The surface that this nanobody (VHH) covered on its target, a minor tail protein, was made mostly of β-strands and their neighbouring loops, with acidic side chains scattered among hydrophobic ones. All structures were computed rather than measured, and the binding outcomes were predictions drawn from those models.

Target sequence: MTVAYRLVGVDGSEWDLSDPASPVRLVSDPEGTDGPPRDAAWQENVNQGGSYYKGQQDKQNVVKMRLRFGGGRGFTADECVDAAAGFRRALGTGRDLAEFHVVDEEEQSDRWQWVRCLGYEGPSLARLRAVQYVGDTQVSLTSDSSYWSSDPLDQTWMSGNLTGHTITNAGDLAAWPQWEITGPTTSLKIGLGTDAVAIANLGPTDVLVVDTDPTCPRVHVNGDDAWAGAIGRQSWRVPAPAGESIAVSITGAAARARLVLPQQHWASIR

Starting nanobody: QVQLQESGGGLVQAGGSLRLSCAASGSSDSFDRVGWYRQAPGKQREFVAISDYLQYPYAGSVKGRFTISRDNAKNTVYLQMNSLEPEDTAVYYCNVRRRRDSYWGQGTQVTVSA

Predicted structure:
């Protein structure tokens, strides 16, 4: 089997849920690894059977797991209880994010979602202590996203080499670039294709970080919120289209420009 | 083999500042994700700050006071801690990830006196 499931806890702990030597393991493949749930809208026929499809909305994804605690030779009761307690701490209370990873070793891919555990009843500690085994404990992890992330594209260009570049979005979804710009800058405009936003001049010690996603945009200079001062009321209109190449538009001057393109997929593999 | 060397901890008065450093050696590749965690005596380890490409999540208790940064040329991660409070007293751990590999530092003690 070439697919493994891993959790990175809110405390940074790492759990390989597919490792047969782990005291916390999946009983079966998790649910929620193949695209987001969807709500469809229908218009009911009043005088005839059936309905007309009117559209749909992708919902937050939920990963559902059935877990076994203990159940292998060589686990002491204390080891089982410690693992159950450690796993509970790794899930957190929903205030901080954990990561749920689907790893395909043969394709050398790692796709993940940021997740929260908003409720969890752990295994019977009395049974773990007494018989070193509890199976069929359920965990549900709610994602902050409908989609799976893979390694982003991350490109850096220096002064004198800012023009003539193209990027390719390997994802299934249109993606909004993030930028890190190091000053000094002069008449700088940045964007994709023919879309470009003018950036207020940066001094030689300034670092601008921009997320161009219109649903949750961010603009920071030297770590401070700088939205209005840096770009005013402008916004980007052109994302990187799914599965395609697009020209990078940089005009003017900057000491350094870094573009990071998130890549998102409908499914956890392929 | 990646080795992490944390530094910059120490004793500081409340309201003061410290800058923690985490230098990575034994690797020619950059890291996908770097982060800081802390553990106070008698408490579980908790998240402080992460640098994940151009995303910089912070724990709510440190947002606005702490800043994570990195210098890729020096393969070094920093945590600037301002307006320190006694509740920030803990051992601070550096964590770096490259693909599926994860590495932890030994920790550096930060003590904030009233």
């Amino acid at each position: 089997m070439t697919v493994a499931y891993r959790l990175v806890g809110v405390d940074g702990s790492e759990w390989d849920l597919s490792d047969p030597a782990s005291p916390v393991r999946l009983v079966s493949d998790p649910e929620g690894t193949d695209g987001p749930p969807r709500d469809a809208a229908w218009q009911e026929n009043v005088n005839q059977g059936g309905s007309y499809y009117k559209g749909q909305q992708d919902k937050q994804n939920v990963v559902k797991m059935r877990l076994r605690f203990g159940g292998g030779r060589g686990f002491t009761a204390d080891e089982c209880v410690d693992a159950a307690a450690g796993f509970r701490r790794a899930l957190g209370t929903g205030r901080d994010l954990a990561e749920f990873h689907v790893v395909d070793e043969e394709e050398q891919s790692d796709r993940w979602q940021w997740v929260r555990c908003l409720g969890y009843e752990g295994p019977s500690l009395a049974r773990l202590r007494a018989v070193q085994y509890v199976g069929d404990t359920q965990v549900s992890l709610t994602s902050d996203s409908s989609y799976w992330s893979s390694d982003p594209l991350d490109q850096t260009w220096m002064s004198g080499n800012l023009t003539g570049h193209t990027i390719t979005n390997a994802g299934d979804l249109a993606a909004w670039p993030q930028w890190e710009i190091t000053g000094p800058t002069t008449s700088l405009k940045i964007g994709l294709g023919t879309d470009a936003v003018a950036i207020a001049n940066l001094g030689p010690t300034d670092v601008l970080v921009v997320d161009t996603d219109p649903t949750c945009p961010r603009v920071h200079v030297n770590g401070d919120d700088a939205w209005a001062g840096a770009i005013g009321r402008q916004s980007w209109r052109v994302p990187a289209p799914a599965g395609e190449s697009i020209a990078v538009s940089i005009t003017g001057a900057a000491a350094r420009a870094r573009l990071v393109l998130p890549q998102q997929h409908w499914a956890s593999i392929r | 083999q990646v080795q992490l060397q944390e530094s910059g901890g120490g004793l500081v008065q409340a309201g003061g500042s410290l800058r923690l450093s985490c230098a990575a050696s034994g690797s020619s590749d950059s890291f996908d994700r770097v982060g800081w965690y802390r553990q106070a005596p008698g408490k579980q380890r908790e998240f402080v700050a992460i640098s994940d490409y151009l995303q910089y999540p912070y724990a709510g208790s440190v947002k606005g006071r702490f800043t994570i940064s990195r210098d890729n040329a020096k393969n070094t991660v920093y945590l600037q801690m301002n307006s320190l409070e006694p509740e920030d007293t803990a051992v601070y751990y550096c964590n770096v990830r490259r693909r599926r590999d994860s590495y932890w530092g030994q920790g550096t003690q930060v003590t904030v006196s009233a």

Residues are numbered sequentially along each chain, without an antibody scheme. At the start, binder Arg33 (CDR1) and Arg97 (CDR3) formed salt bridges with target Glu99, and binder Arg100 formed one with target Glu105. In CDR2, Tyr53 lay against the target's Pro152, Asp154 and Val260, and Leu54 against its Gln178, Trp179 and Val260. The binder's framework covered target Asp11, Gly12 and Arg89.

In round 1, the P57I variant was predicted to be a better binder than the starting design. Pro57 in CDR2 had made no lasting contact, whereas isoleucine packed against target Trp114. Covering an indole ring with a hydrophobic side chain may have helped, as may freeing the backbone from proline. This variant became the current lead.

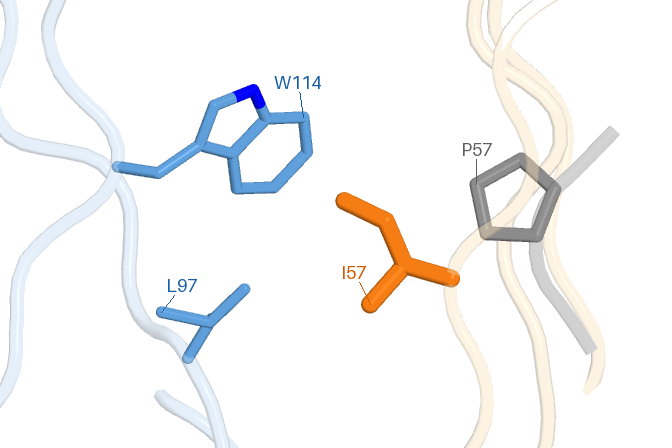
P57I beside target Leu97 and Trp114, with the old side chain in gray, the new one in orange and target residues in blue. The close-ups each come from a single predicted structure, whose polar contacts are dashed; a bond that most other predictions lack is treated as absent in the text.

Round 2 tried Y56H, with predicted binding about level with the current lead. Tyr56 in CDR2 had only grazed target Arg218, and histidine held no contact, so little seemed to be at stake. Tyrosine stayed.

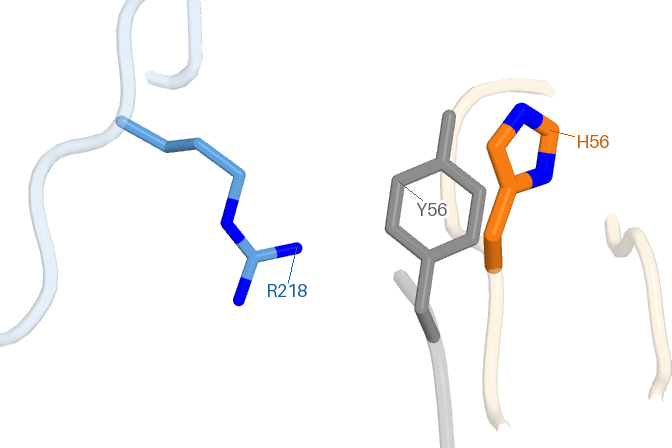
Y56H near target Arg218.

With A59F in round 3, the nanobody was expected to bind less strongly. Ala59 in CDR2 had brushed target Asp96. Phenylalanine packed against it, and binder Gln44 gained a hydrogen bond to the backbone of target Arg89. The added contacts did not explain the decline, though shielding a carboxylate from water with a nonpolar ring can be costly. Alanine was kept.

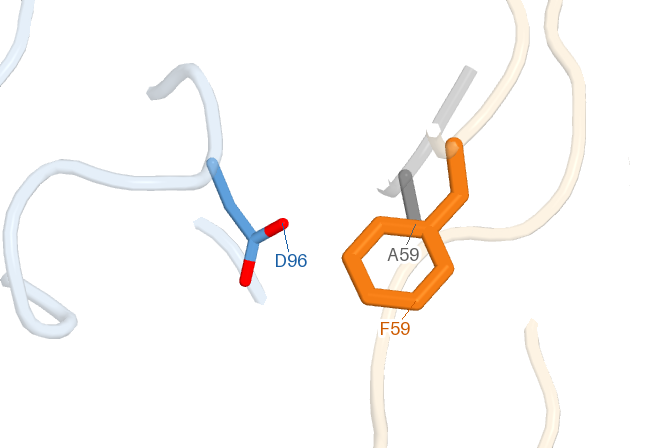
A59F beside target Asp96.

In round 4, the Y53N+R99Q+R100K variant was a far worse predicted binder than the current lead and was dropped. Asn53 still met target Pro152 and Val260 but no longer reached Asp154. In CDR3, Gln99 gave up the arginine's faint contacts with target Gln108 and Asp110, while Lys100 preserved the salt bridge to Glu105. Losing the ring at 53 was a plausible cause, but this round could not separate the substitutions.

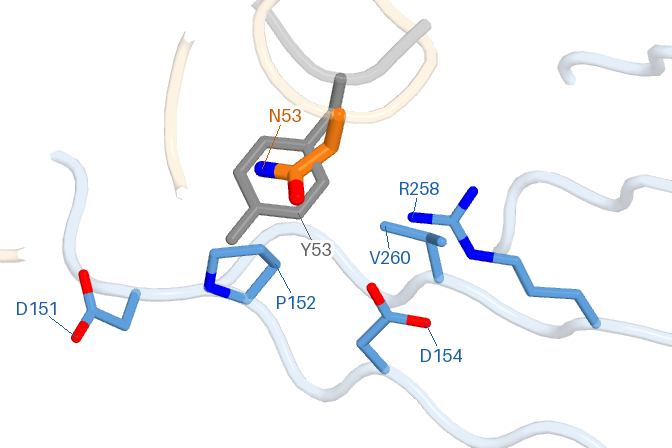
Y53N among target Asp151, Pro152, Asp154, Arg258 and Val260.

Round 5 tried R97S, and modelled binding was much looser. The short, neutral serine lost the salt bridge to target Glu99 and made no contact in its place. This suggested that CDR3 needed a long, positive side chain here, even with binder Arg33 available to the same glutamate. Arg97 stayed.

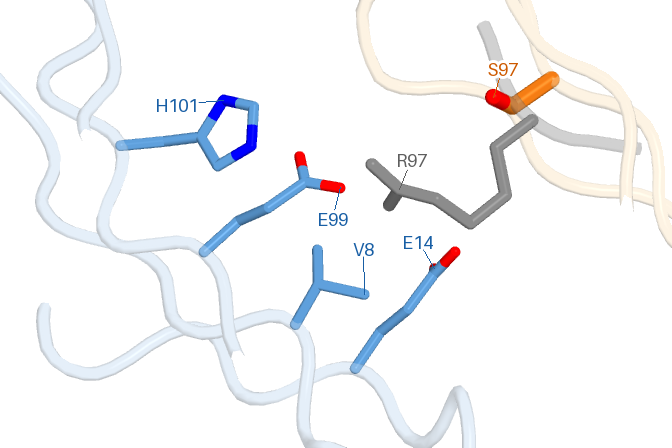
R97S with target Val8, Glu14, Glu99 and His101.

With Q55R in round 6, the nanobody was expected to bind more strongly. Gln55 in CDR2 had no settled contact, while the longer arginine lightly touched target Trp114, Gln178 and Arg218. Reaching the surface may have helped, but such faint contacts explained little. The current lead now carried P57I+Q55R.

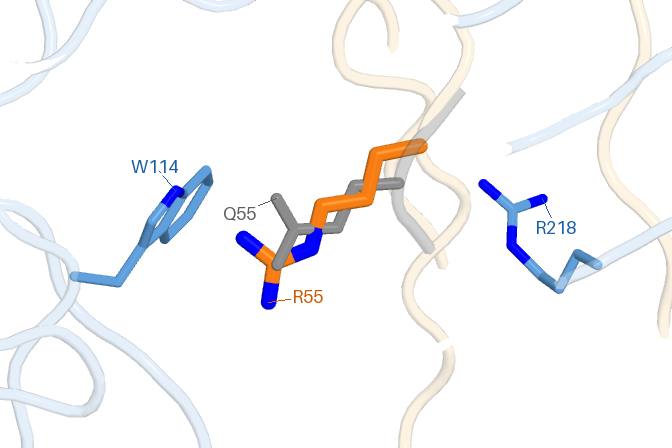
Q55R near target Trp114 and Arg218.

In round 7, the R33Q+Y53S+R97Y variant was computed to be a far worse binder, and it could not be placed reliably on the target. The substitutions removed both arginines paired with target Glu99, along with the ring lying on Pro152, Asp154 and Val260. In the current lead, those arginines also packed against the target, Arg33 on Trp114 and Arg97 on Val8. The combined loss probably left too little anchorage, and the variant was discarded.

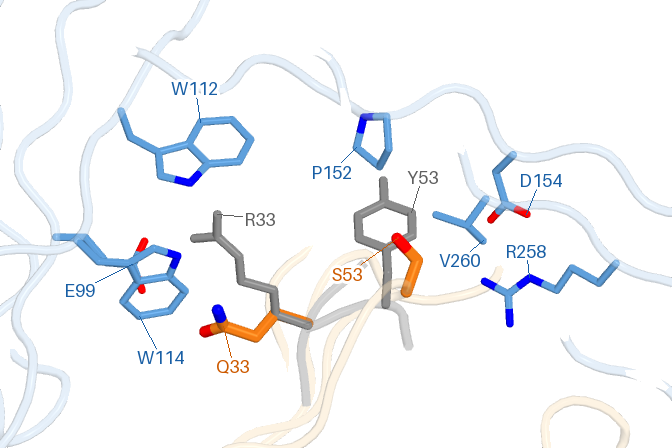
Y53S and R33Q laid onto the earlier design's pose, with target Glu99, Trp114, Pro152, Asp154 and Val260.

Round 8 tried Y53I+I57Y+R100Y, for which predicted binding was much looser. Ile53 kept target Pro152 and Val260 but lost Asp154, and Tyr57 rested on Trp114 as isoleucine had. Tyr100 kept Val103 and added Arg6, but gave up the salt bridge to Glu105. Either loss could have mattered, and none of the substitutions was kept.

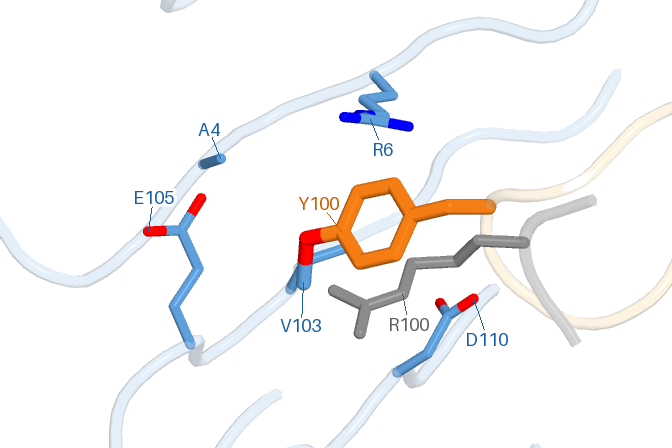
R100Y with target Arg6, Val103, Glu105 and Asp110.

With Y53Q alone in round 9, the nanobody was expected to bind far less strongly. Like asparagine and isoleucine, glutamine touched target Pro152 and Val260 but missed Asp154. Neighbouring binder Leu54 lost its packing on target Gln178, Trp179 and Glu180 and met Pro262 instead. New packing of binder Arg33 on target Glu99 and binder Ile50 on target Trp114 did not compensate. Tyrosine, which stayed, appeared both to span its own patch and to help seat Leu54.

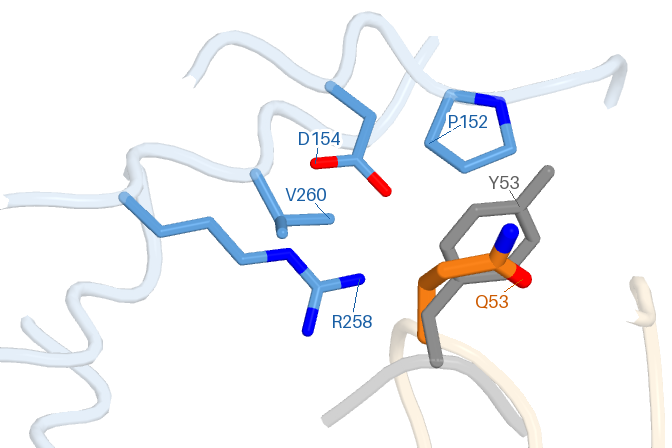
Y53Q with target Pro152, Asp154, Arg258 and Val260.

In round 10, the V34A variant was predicted to be about as good a binder as the current lead. Neither side chain at this CDR1 position engaged the target, which fitted the lack of effect. Valine was retained.

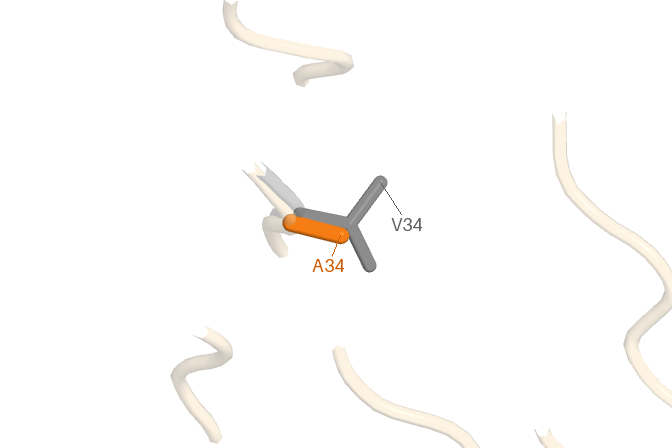
V34A, with no target residue close enough to be drawn.

Round 11 tried Y56L, and modelled binding was essentially unchanged. Tyr56 had skimmed target Val209 and Arg218, and leucine skimmed only Arg218. As with histidine, the position seemed too peripheral to matter, and tyrosine again stayed.

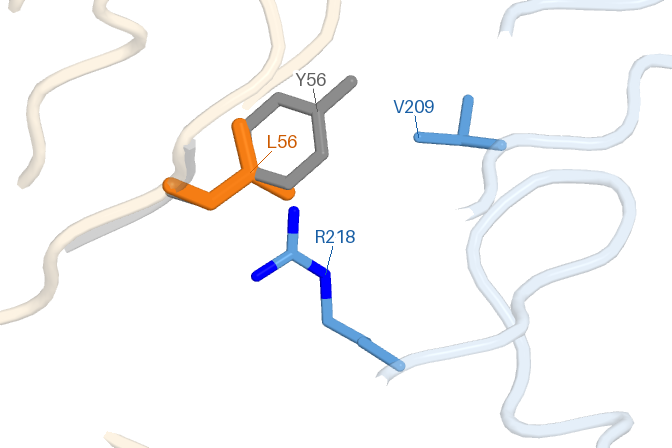
Y56L near target Val209 and Arg218.

With L54V+R97Y+R99K in round 12, the nanobody was expected to bind far less strongly, and no dependable binding mode emerged. Leu54 had covered target Gln178, Trp179, Glu180 and Val260, with a backbone hydrogen bond to Arg218, and the shorter valine may have fitted that patch poorly. Binder Arg99 had no contact to lose. Removing the Arg97 bridge to target Glu99 might have been enough, given round 5. The variant was set aside.

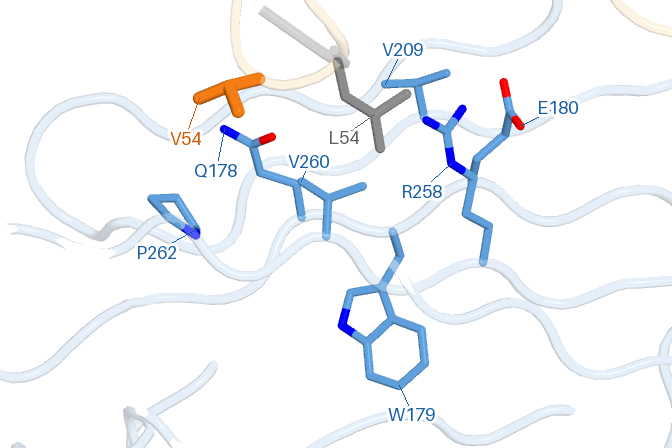
L54V laid onto the earlier design's pose, with target Gln178, Trp179, Glu180 and Val260.

In round 13, the I57N variant was roughly as good a predicted binder as the current lead. Asparagine left target Trp114 and only brushed Leu97. Binder Arg55 gained salt bridges to target Asp211 and Asp213, while binder Leu54 lost its backbone hydrogen bond to Arg218. Gains and losses may have cancelled, so packing on Trp114 from this position looked dispensable. Isoleucine remained.

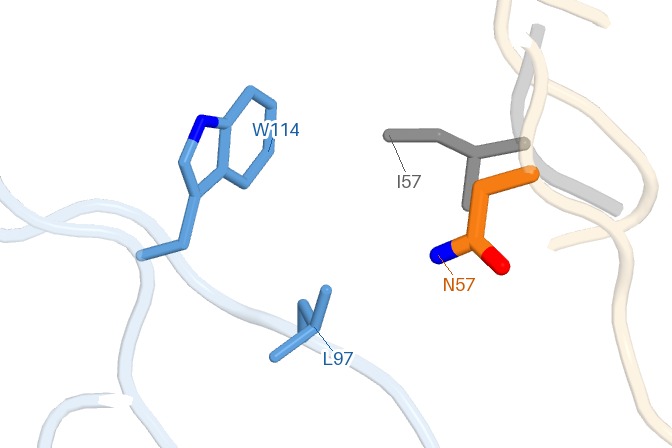
I57N beside target Leu97 and Trp114.

Round 14 tried R33W+Y53F+R97V, which was computed to bind far more loosely and could not be positioned with confidence. As in round 7, both positive partners of target Glu99 were gone. Phe53 kept the ring without its hydroxyl, but its own effect could not be read against that loss. The current lead stood.

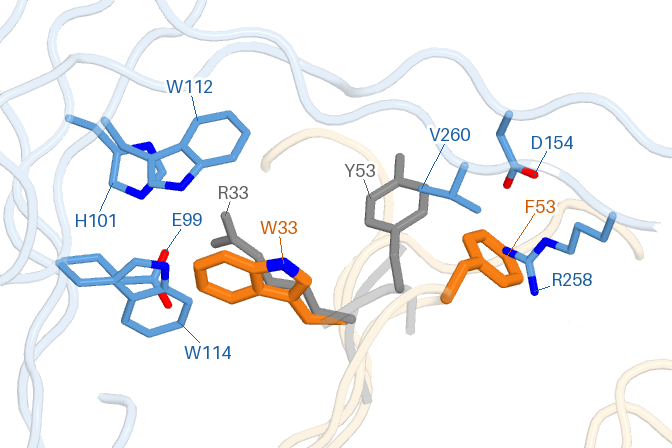
R33W and Y53F laid onto the earlier design's pose, with target Glu99, Trp114, Asp154 and Val260.

With I57P in round 15, which restored the starting residue, the nanobody was expected to bind far less strongly. Proline lost the contact with target Trp114. Since asparagine had also lost it and been tolerated, proline's rigid backbone may have been the greater problem, perhaps preventing CDR2 from adjusting. Isoleucine was kept.

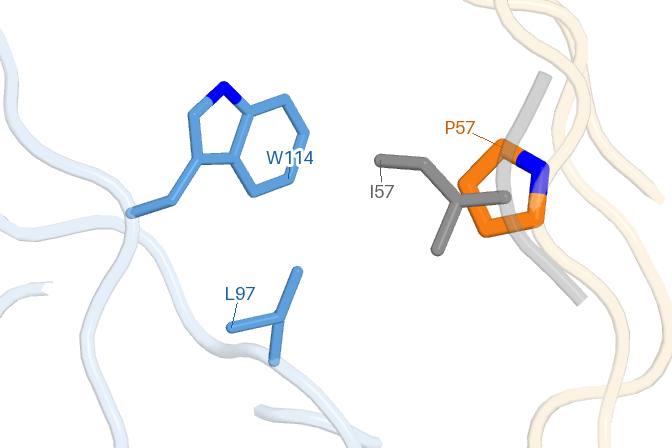
I57P beside target Leu97 and Trp114.

In round 16, the R33K+D52Y+R55E variant was predicted to be a better binder and became the current lead. Lys33 preserved the salt bridge to target Glu99, though not the packing on Trp114. In CDR2, Asp52 had lain against target Trp114, whereas Tyr52 packed on Trp112 and Pro152. Glu55 replaced the arginine's light contacts with a hydrogen bond to target Gln178, at the price of sitting near the like charge of Asp211. Binder Asp32 also no longer lay close to target Asp151. Aromatic packing and relief of that repulsion were plausible contributors, but no substitution was tested alone.

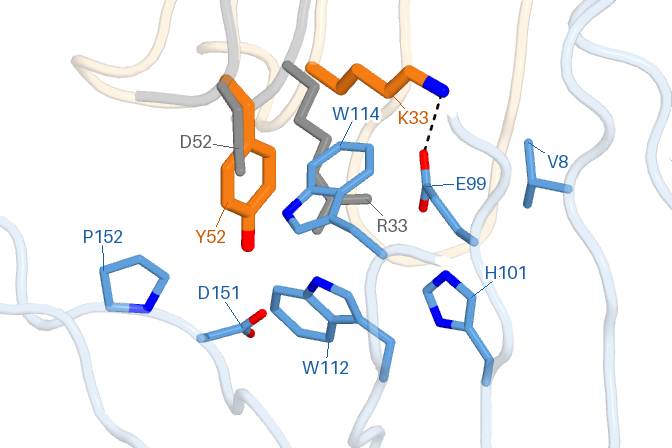
R33K and D52Y with target Glu99, Trp112, Trp114, Asp151 and Pro152.

The best design overall carried R33K+D52Y+R55E+P57I. It was predicted to bind far better than the starting nanobody, with a confidently modelled interface.

Final nanobody: QVQLQESGGGLVQAGGSLRLSCAASGSSDSFDKVGWYRQAPGKQREFVAISYYLEYIYAGSVKGRFTISRDNAKNTVYLQMNSLEPEDTAVYYCNVRRRRDSYWGQGTQVTVSA

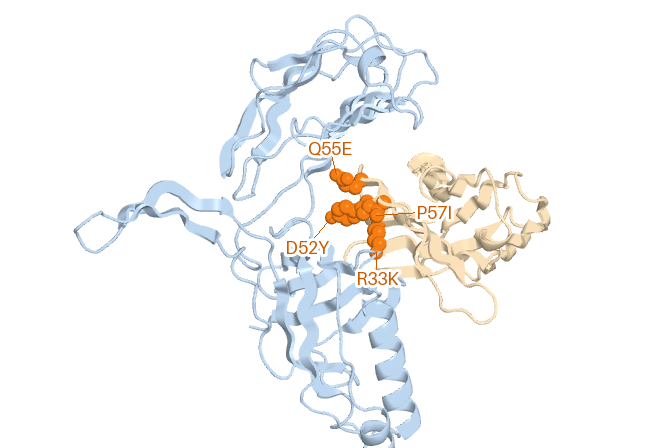
The final complex, with the target in pale blue, the binder in pale orange and the side chains that differ from the start as orange spheres.

Overall, the predictions favored positive side chains facing the target's glutamates: arginine at binder position 97 and lysine or arginine at 33 for Glu99, with Arg100 retained opposite Glu105. In CDR2 they favored Tyr53 across target Pro152, Asp154 and Val260, with Leu54 retained on the patch around Trp179. Position 57 suited isoleucine or asparagine. Tyr52 on target Trp112 and Pro152, and Glu55 bonded to Gln178, were supported only together with Lys33. Binder positions 34 and 56 tolerated the substitutions tried, while the framework contacts were never varied. The changes to avoid were removing the charge at 97, replacing Tyr53 with a smaller, non-aromatic residue, and placing proline at 57 or phenylalanine at 59.